Variants of a minibinder against an SKP1-like protein

The target is an SKP1-like protein from flowering plants (Mesangiospermae), and the binder is a 79-residue minibinder. SKP1 proteins are best known as adaptors that connect F-box proteins to the rest of a ubiquitin ligase.

Target sequence: MSDGVESSTATKKITLKSSDNETFEIEKAVALESQTIKHLIDDNCADDSGIPLPNVTGKILAMVIEHCKKHVDATSSDEKPSEDEINKWDTEFVKVDQDTLFDLILAANYLNIKSLLDLTCKTVADMIKGRTPEEIRKTFNIINDYTPEEEEEVRSETQWAFDE
Starting design of the binder: RRRRYSRRELVEIARLILRLFLQRRPDVPFSRRDYRRVAREGDDPAEIVEAARRFLRERGFPEARRDAVEKILTKVLAQ

The verdicts on binding below all come from a computed estimate of the interface, and the structures are modelled too; nothing here was measured.

The site on the target is mostly helical. Its greasy surface includes F102, I105, L106, V124, I128, P133, I136 and F140, with I142 in a nearby loop. Around it lie acidic residues (D99, D103, D118, D145, E150) and a few basic ones (K122, K129, R131, R137). The starting binder covers this surface mainly with its helices 1 and 4. I13, L16, I17, L20 and F21 on helix 1 and I72 and V76 on helix 4 supply nonpolar contacts, while E12, R19, R24 and R32 form salt bridges. Y5, in the loop before helix 1, hydrogen-bonds to the target's backbone at I128, G130 and R131.

1. The first variant carries one mutation, I13F, on the binder's helix 1. I13 rests against the target's I136. With phenylalanine there, the variant is predicted to bind much more weakly, and the model finds no trustworthy placement for it. The best design so far remains the starting one. Phenylalanine is as greasy as isoleucine but larger, so a likely reason is that this spot lacks room for the ring.

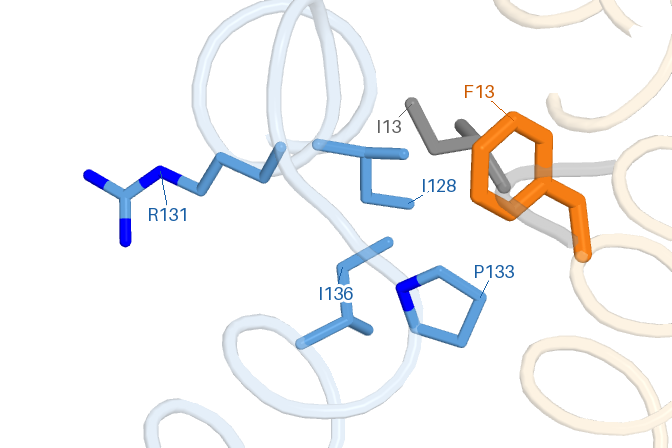
I13F, with the old side chain in gray, the new one in orange and the target's I128, R131, P133 and I136 in blue. Only one of the repeated predictions is pictured each time, with dashes for its possible hydrogen bonds; the text counts only contacts that most of the models share.

2. Three mutations come together: E12D and R24Y on helix 1, and A68S on helix 4. E12 lies against the target's P133 and forms a salt bridge with R137; R24 pairs with D99; A68 only grazes I105, N109 and C121. The model rates this variant far less likely to bind, again with no reliable pose, and the starting design stays in place. Aspartate keeps the charge of E12 on a shorter side chain, whereas tyrosine gives up the positive charge of R24. Either could matter, but the three mutations cannot be told apart.

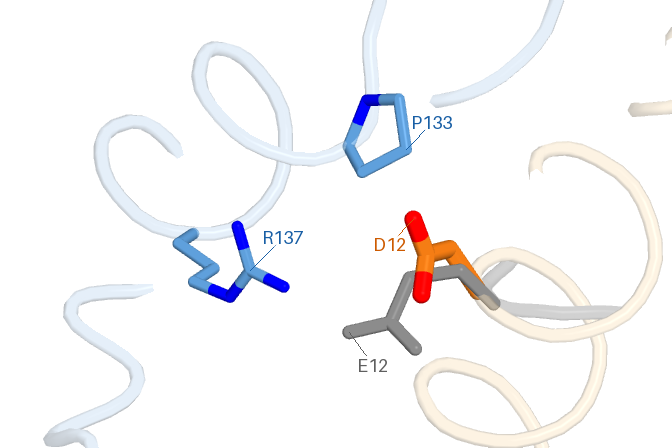
E12D, laid onto the earlier design's pose, with the target's P133 and R137.

3. This variant combines R2P in the N-terminal loop with R8E and Q23R on helix 1. R2 only brushes the target's G130, R8 has no lasting contact, and Q23 lightly touches F140 and I142. The modelled interface improves, and all three mutations are carried forward. R23 now hydrogen-bonds to the backbone of F140, and E8 comes near T158, while R32 loses its salt bridge with D145. The new bond from R23 is the clearest gain, though the shares of the three mutations remain unknown.

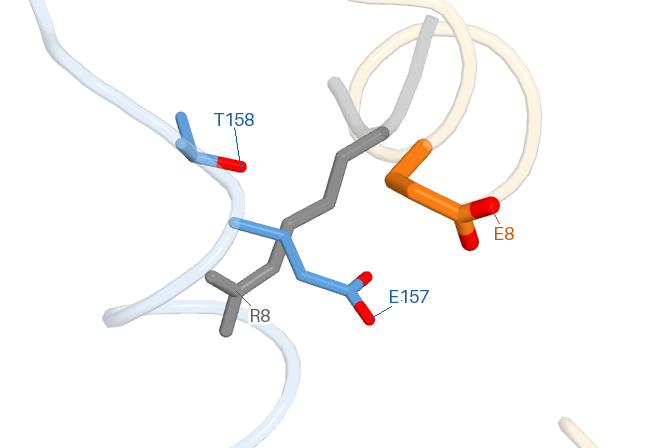
R8E, with the old binder laid onto the new pose and the target's E157 and T158.

4. R24H on helix 1 is paired with I72F on helix 4. In the best design so far, R24 sits against the target's D99 and forms a salt bridge with D103, and I72 lies on C121 and V124. The pair is predicted to bind far worse and is dropped. F72 actually touches more of the target, adding I105 and I128, but H24 touches nothing steadily and the binder's K75 loses its contacts with K122 and A125. The lost salt bridge probably hurts, as histidine is a weaker partner for an acid than arginine, but the effect of F72 cannot be separated from it.

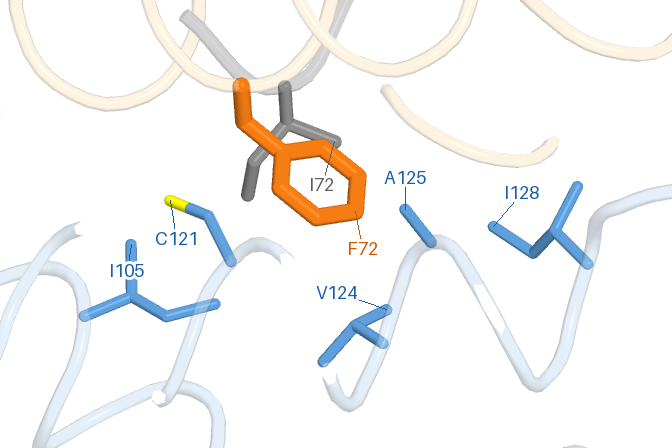
I72F, with the target's I105, C121, V124, A125 and I128.

5. The mutations are R1S near the N-terminus, R53G on helix 3 and A68L on helix 4. R1 and R53 make no steady contact with the target, and A68 makes only slight ones. By the model, the variant is about as likely to bind as the best design so far, which is kept. L68 now rests on the target's I105 and N109, but the binder's R19 loses its hydrogen bond to the backbone of I143. One change may offset the other.

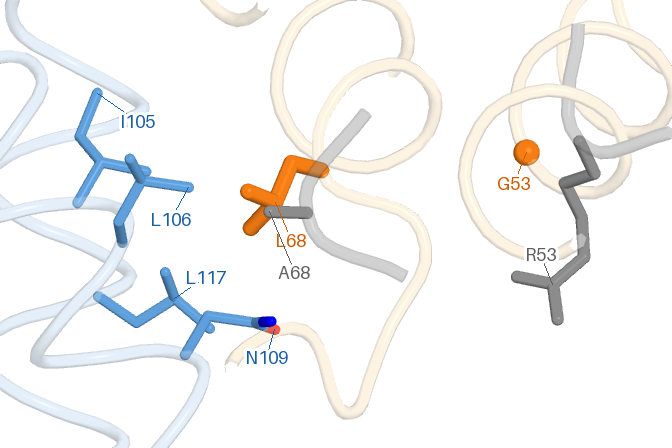
A68L and R53G, with the target's I105, L106, N109 and L117.

6. L20Q is made alone, in the middle of helix 1. L20 lies among the target's F102, F140 and I142. Predicted binding barely changes, and L20 is retained. Q20 keeps F102 and F140 but loses I142, and R19 gives up its bond to the backbone of I143. Meanwhile the binder's R23 gains a hydrogen bond to the backbone of D99 and a salt bridge with D103. These polar gains may make up for the lost greasy contact.

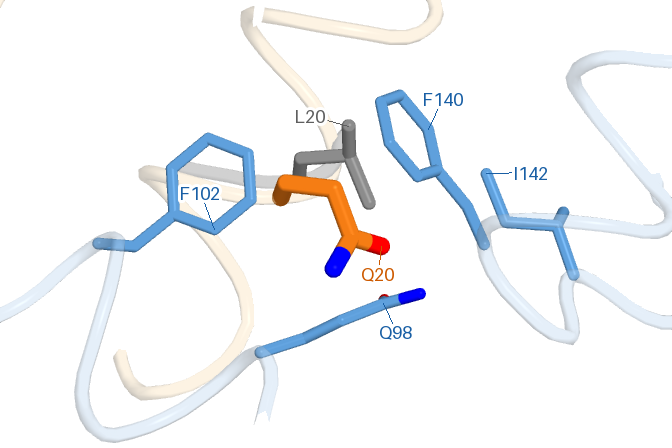
L20Q, with the target's Q98, F102, F140 and I142.

7. Three neighbours on helix 1 change at once: E12Q, I13M and I17L. E12 holds the target's P133 and R137, I13 touches I136, and I17 touches I128. This variant is predicted to bind more weakly, so the best design so far is unchanged. The binder shifts on the target: Q12 meets P133 and I136, M13 moves to I128 and L17 to F102, and Y5 loses its hydrogen bonds to the backbone of G130 and R131. Glutamine has no charge to offer R137, which may contribute, but the trio hides the individual effects.

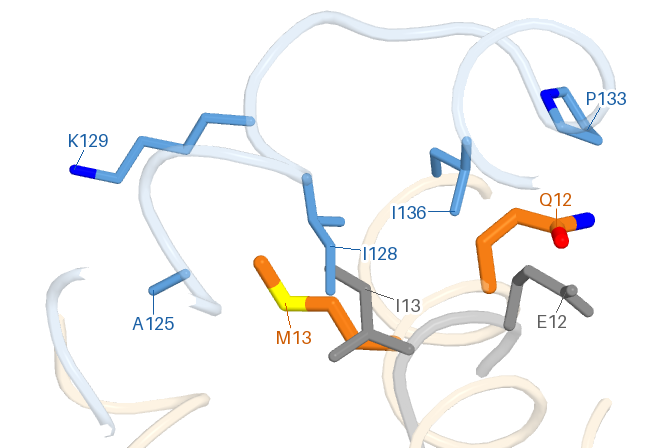
E12Q and I13M, with the old binder laid onto the new pose and the target's A125, I128, K129, P133 and I136.

8. R1K is combined with two helix 4 mutations, A68E and I72F. R1 is free of the target, A68 makes slight contact with I105, N109 and C121, and I72 lies on C121 and V124. The modelled interaction gets much weaker, and none of the three is kept. The pose moves. E68 lies against N109, F72 reaches I105 but loses V124, and K75 trades K122 and A125 for L117 and a salt bridge with D118, ending up near the like-charged K114. Placing a charge at 68, beside nonpolar I105, is a plausible cost, as is the bulk of F72.

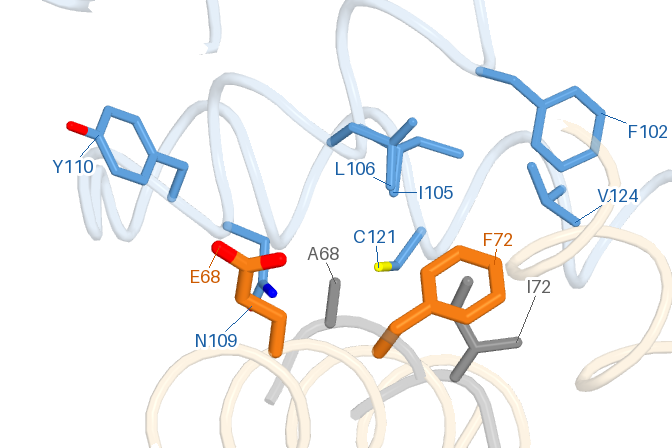
I72F and A68E, with the target's F102, I105, L106, N109, Y110, C121 and V124.

9. Here L16Y and R19F on helix 1 join R32P on helix 2. L16 nestles among the target's P133, I136, R137 and I142. R19 touches I142, bonds to the backbone of I143 and forms a salt bridge with D145, while R32 makes light contact with Y146, E150 and E153. The variant is predicted to bind worse and is set aside. In a shifted pose, Y16 turns to F102, F140 and I142, F19 has no steady partner, and P32 rests on D145. Phenylalanine cannot replace the charge R19 offers D145, which probably accounts for part of the loss.

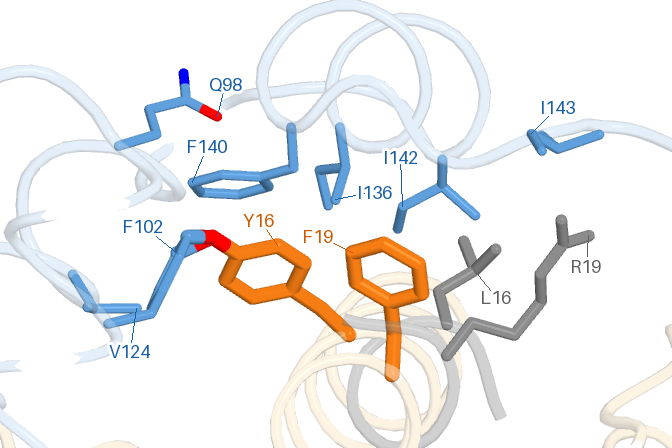
L16Y and R19F, with the target's Q98, F102, V124, I136, F140, I142 and I143.

10. E12A tests a single position on helix 1, where E12 sits against the target's P133 and forms a salt bridge with R137. The model makes this variant less likely to bind, and E12 stays. A12 only grazes I136, and the binder shifts. With no other mutation present, the loss belongs to this position; the missing negative charge opposite R137 is the likely cause.

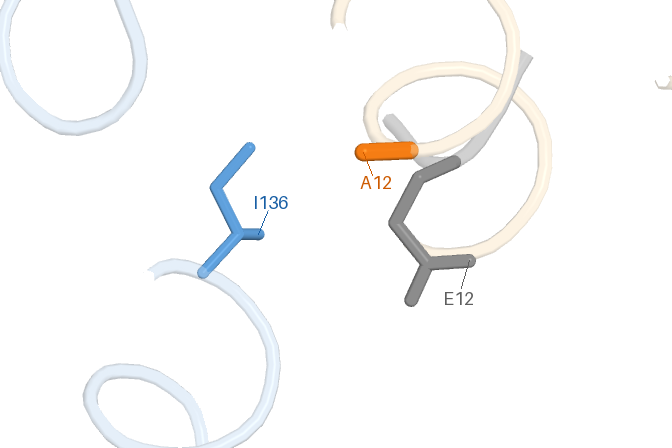
E12A, with the old binder laid onto the new pose and the target's I136.

11. Y5Q in the N-terminal loop, R32K on helix 2 and K71S on helix 4 are made together. Y5 hydrogen-bonds to the target's backbone at I128, G130 and R131, R32 makes slight contacts, and K71 lies on L117 and C121. The prediction is much the same as before, and the best design so far holds. That is surprising, since Q5 and K32 touch nothing steadily and S71 only skims C121. The binder's Q79 gains a hydrogen bond to K129, but the contacts do not fully explain the even result.

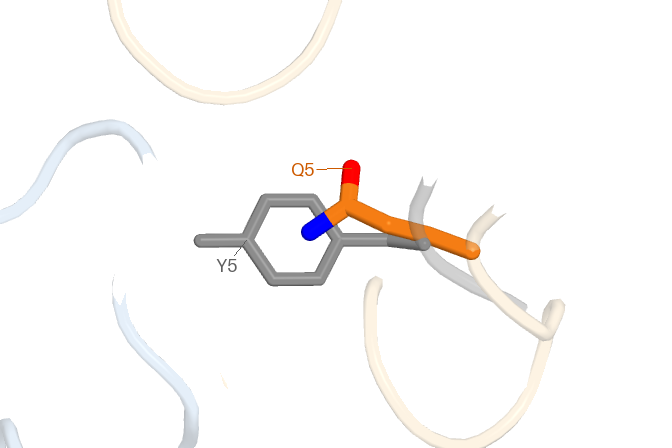
Y5Q, with the old binder laid onto the new pose; no target residue is close enough to be drawn.

12. L16D puts an acid on helix 1 where L16 is surrounded by the target's P133, I136, R137 and I142. The modelled interface deteriorates, and L16 is kept. D16 does form a salt bridge with R137 and still touches I142, but P133 and I136 are lost. The pose shifts too, costing the binder's R15 its salt bridge with D145 and R19 its bond to the backbone of I143. A charged side chain is probably a poor match for this largely nonpolar pocket, even with R137 at hand.

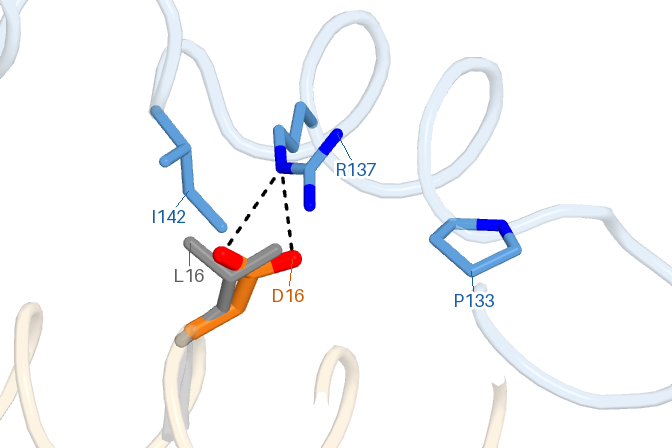
L16D, with the old binder laid onto the new pose and the target's P133, R137 and I142.

13. R65N is a single mutation on helix 4, where R65 lies against the target's L106. The variant is predicted to bind more tightly, and N65 is carried forward. N65 makes only light contact with L106 and Y110. Elsewhere the binder's R33 gains a salt bridge with E153, while R19 loses its bond to the backbone of I143. The contacts at position 65 shrink, so they do not explain the improvement.

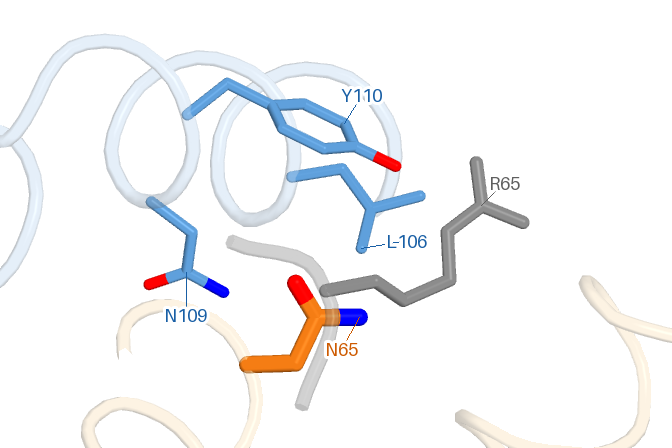
R65N, with the target's L106, N109 and Y110.

14. The same position changes again with N65E. N65 makes only light contact with the target's L106 and Y110. This time the modelled interaction is essentially level, and N65 remains. E65 lies more firmly against L106, while the binder's I72 loses A125. Any benefit of the fuller contact may be cancelled by placing a charge beside a greasy leucine.

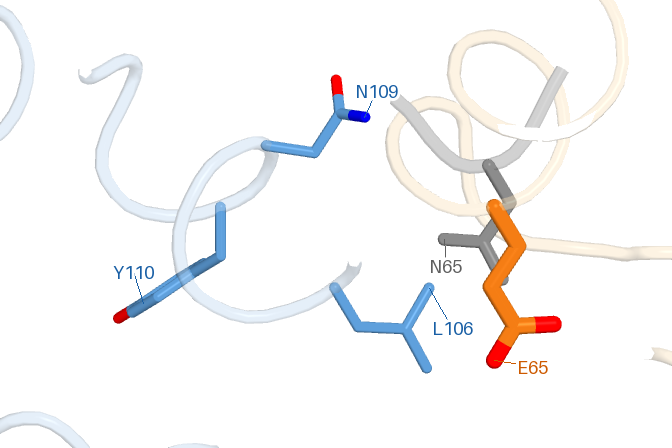
N65E, with the target's L106, N109 and Y110.

15. Three helix 4 mutations are combined: A64S, A68L and K71N. A64 touches the target's N109 and hydrogen-bonds to it through its own backbone, A68 makes slight contacts, and K71 lies on L117 and C121 with a salt bridge to D118. No real change in binding is predicted, and the best design so far stands. S64 keeps the backbone bond, L68 settles on I105 and N109, and N71 keeps C121 only. The pose shifts, and R33 loses its salt bridge with E153. The added contact of L68 may balance what K71 gave up.

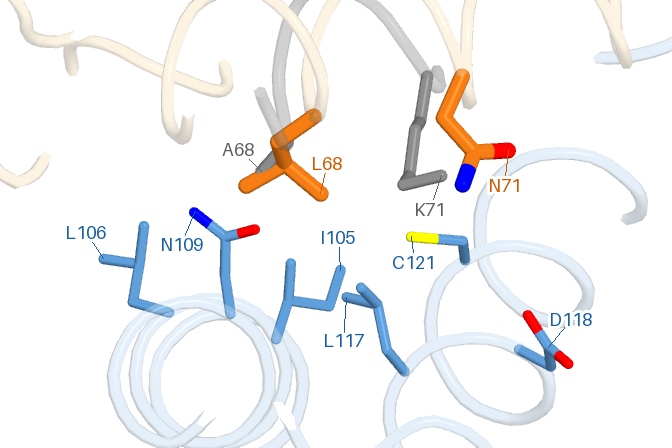
A68L and K71N, with the target's I105, L106, N109, L117, D118 and C121.

16. R15Y on helix 1 is paired with K71I on helix 4. R15 has no steady contact with the target in the best design so far; K71 touches L117 and C121 and pairs with D118. The variant is predicted to bind better, and both mutations are carried forward. Y15 now lies against D145 and hydrogen-bonds to it. I71 keeps L117 and C121 without the salt bridge, and R19 regains I142 and the backbone of I143. The new contact with D145 and the greasy fit at 71 are both plausible sources of the gain, which the pair does not divide.

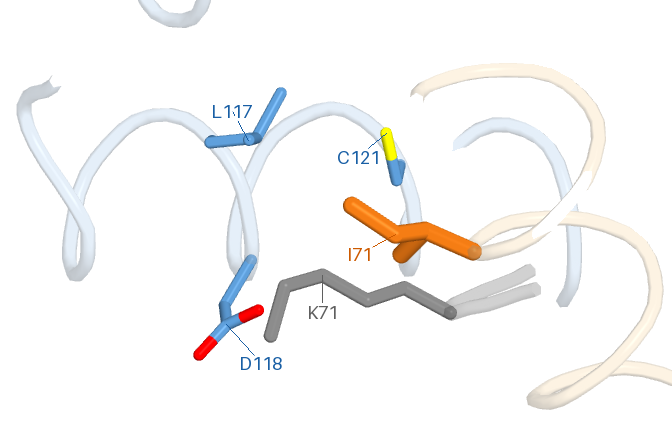
K71I, with the target's L117, D118 and C121.

17. E12S and Y15K on helix 1 are joined by V76Y on helix 4. E12 touches the target's P133 and Y146, hydrogen-bonds to Y146 and forms a salt bridge with R137. Y15 holds D145, and V76 lies on A125 and I128. The variant is predicted to bind far more weakly, with no dependable pose, and all three mutations are discarded. Serine cannot supply the charge that E12 offers R137, and tyrosine is much bulkier than valine, but the blame cannot be assigned among them.

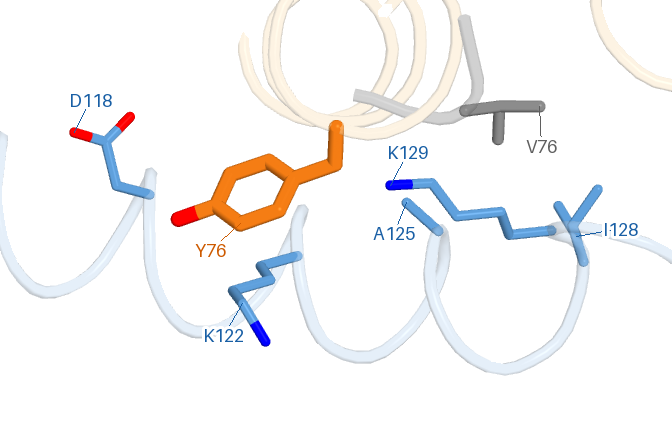
V76Y, laid onto the earlier design's pose, with the target's D118, K122, A125, I128 and K129.

The best design overall is the one reached with R15Y and K71I. It differs from the start by R2P, R8E, R15Y, Q23R, R65N and K71I, and it is predicted to bind far more tightly.

Final design of the binder: RPRRYSREELVEIAYLILRLFLRRRPDVPFSRRDYRRVAREGDDPAEIVEAARRFLRERGFPEANRDAVEIILTKVLAQ

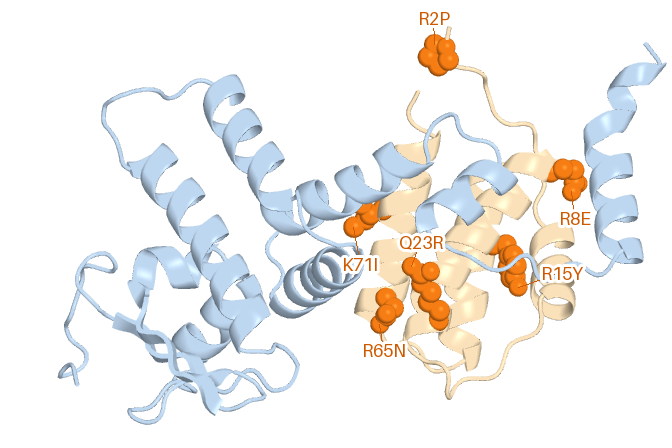
The whole final complex, with the target in pale blue, the binder in pale orange and the side chains that differ from the start as orange spheres.

What this target wants from a binder, as far as the predictions go, is a nonpolar ridge on helix 1 framed by well-placed charges. Position 13 favors isoleucine: phenylalanine alone is heavily penalized, and methionine appears only in a weaker trio. Position 16 favors leucine, since aspartate alone does worse and tyrosine fares no better in company. Position 20 is more forgiving, with leucine and glutamine about equal.

Position 12 favors glutamate, facing the target's R137. Alanine alone weakens the prediction, and every group that replaces this glutamate also does worse. Arginines at 19 and 24 suit the acidic D145 and D103, though their replacements were tried only in groups. Tyrosine at 15, also beside D145, and arginine at 23, bonding to the backbone of F140, both arrive in improved combinations, so their own shares stay uncertain.

On helix 4, isoleucine at 71 and 72 and valine at 76 fit the strip formed by L117, C121, V124, A125 and I128. Phenylalanine at 72 and tyrosine at 76 occur only in much weaker groups, which makes added bulk there a risk rather than a proven fault. Position 68 accepts alanine or leucine in the groups tried. At 65, asparagine is favored over arginine and glutamate does about as well, for reasons the contacts leave open.

The predictions therefore favor keeping the greasy core snug, keeping the acid opposite R137, and avoiding oversized rings at 13 or a charge at 16. They also caution against judging a mutation by its contacts alone: the N-terminal tyrosine lost all of its contacts in one variant with no predicted cost.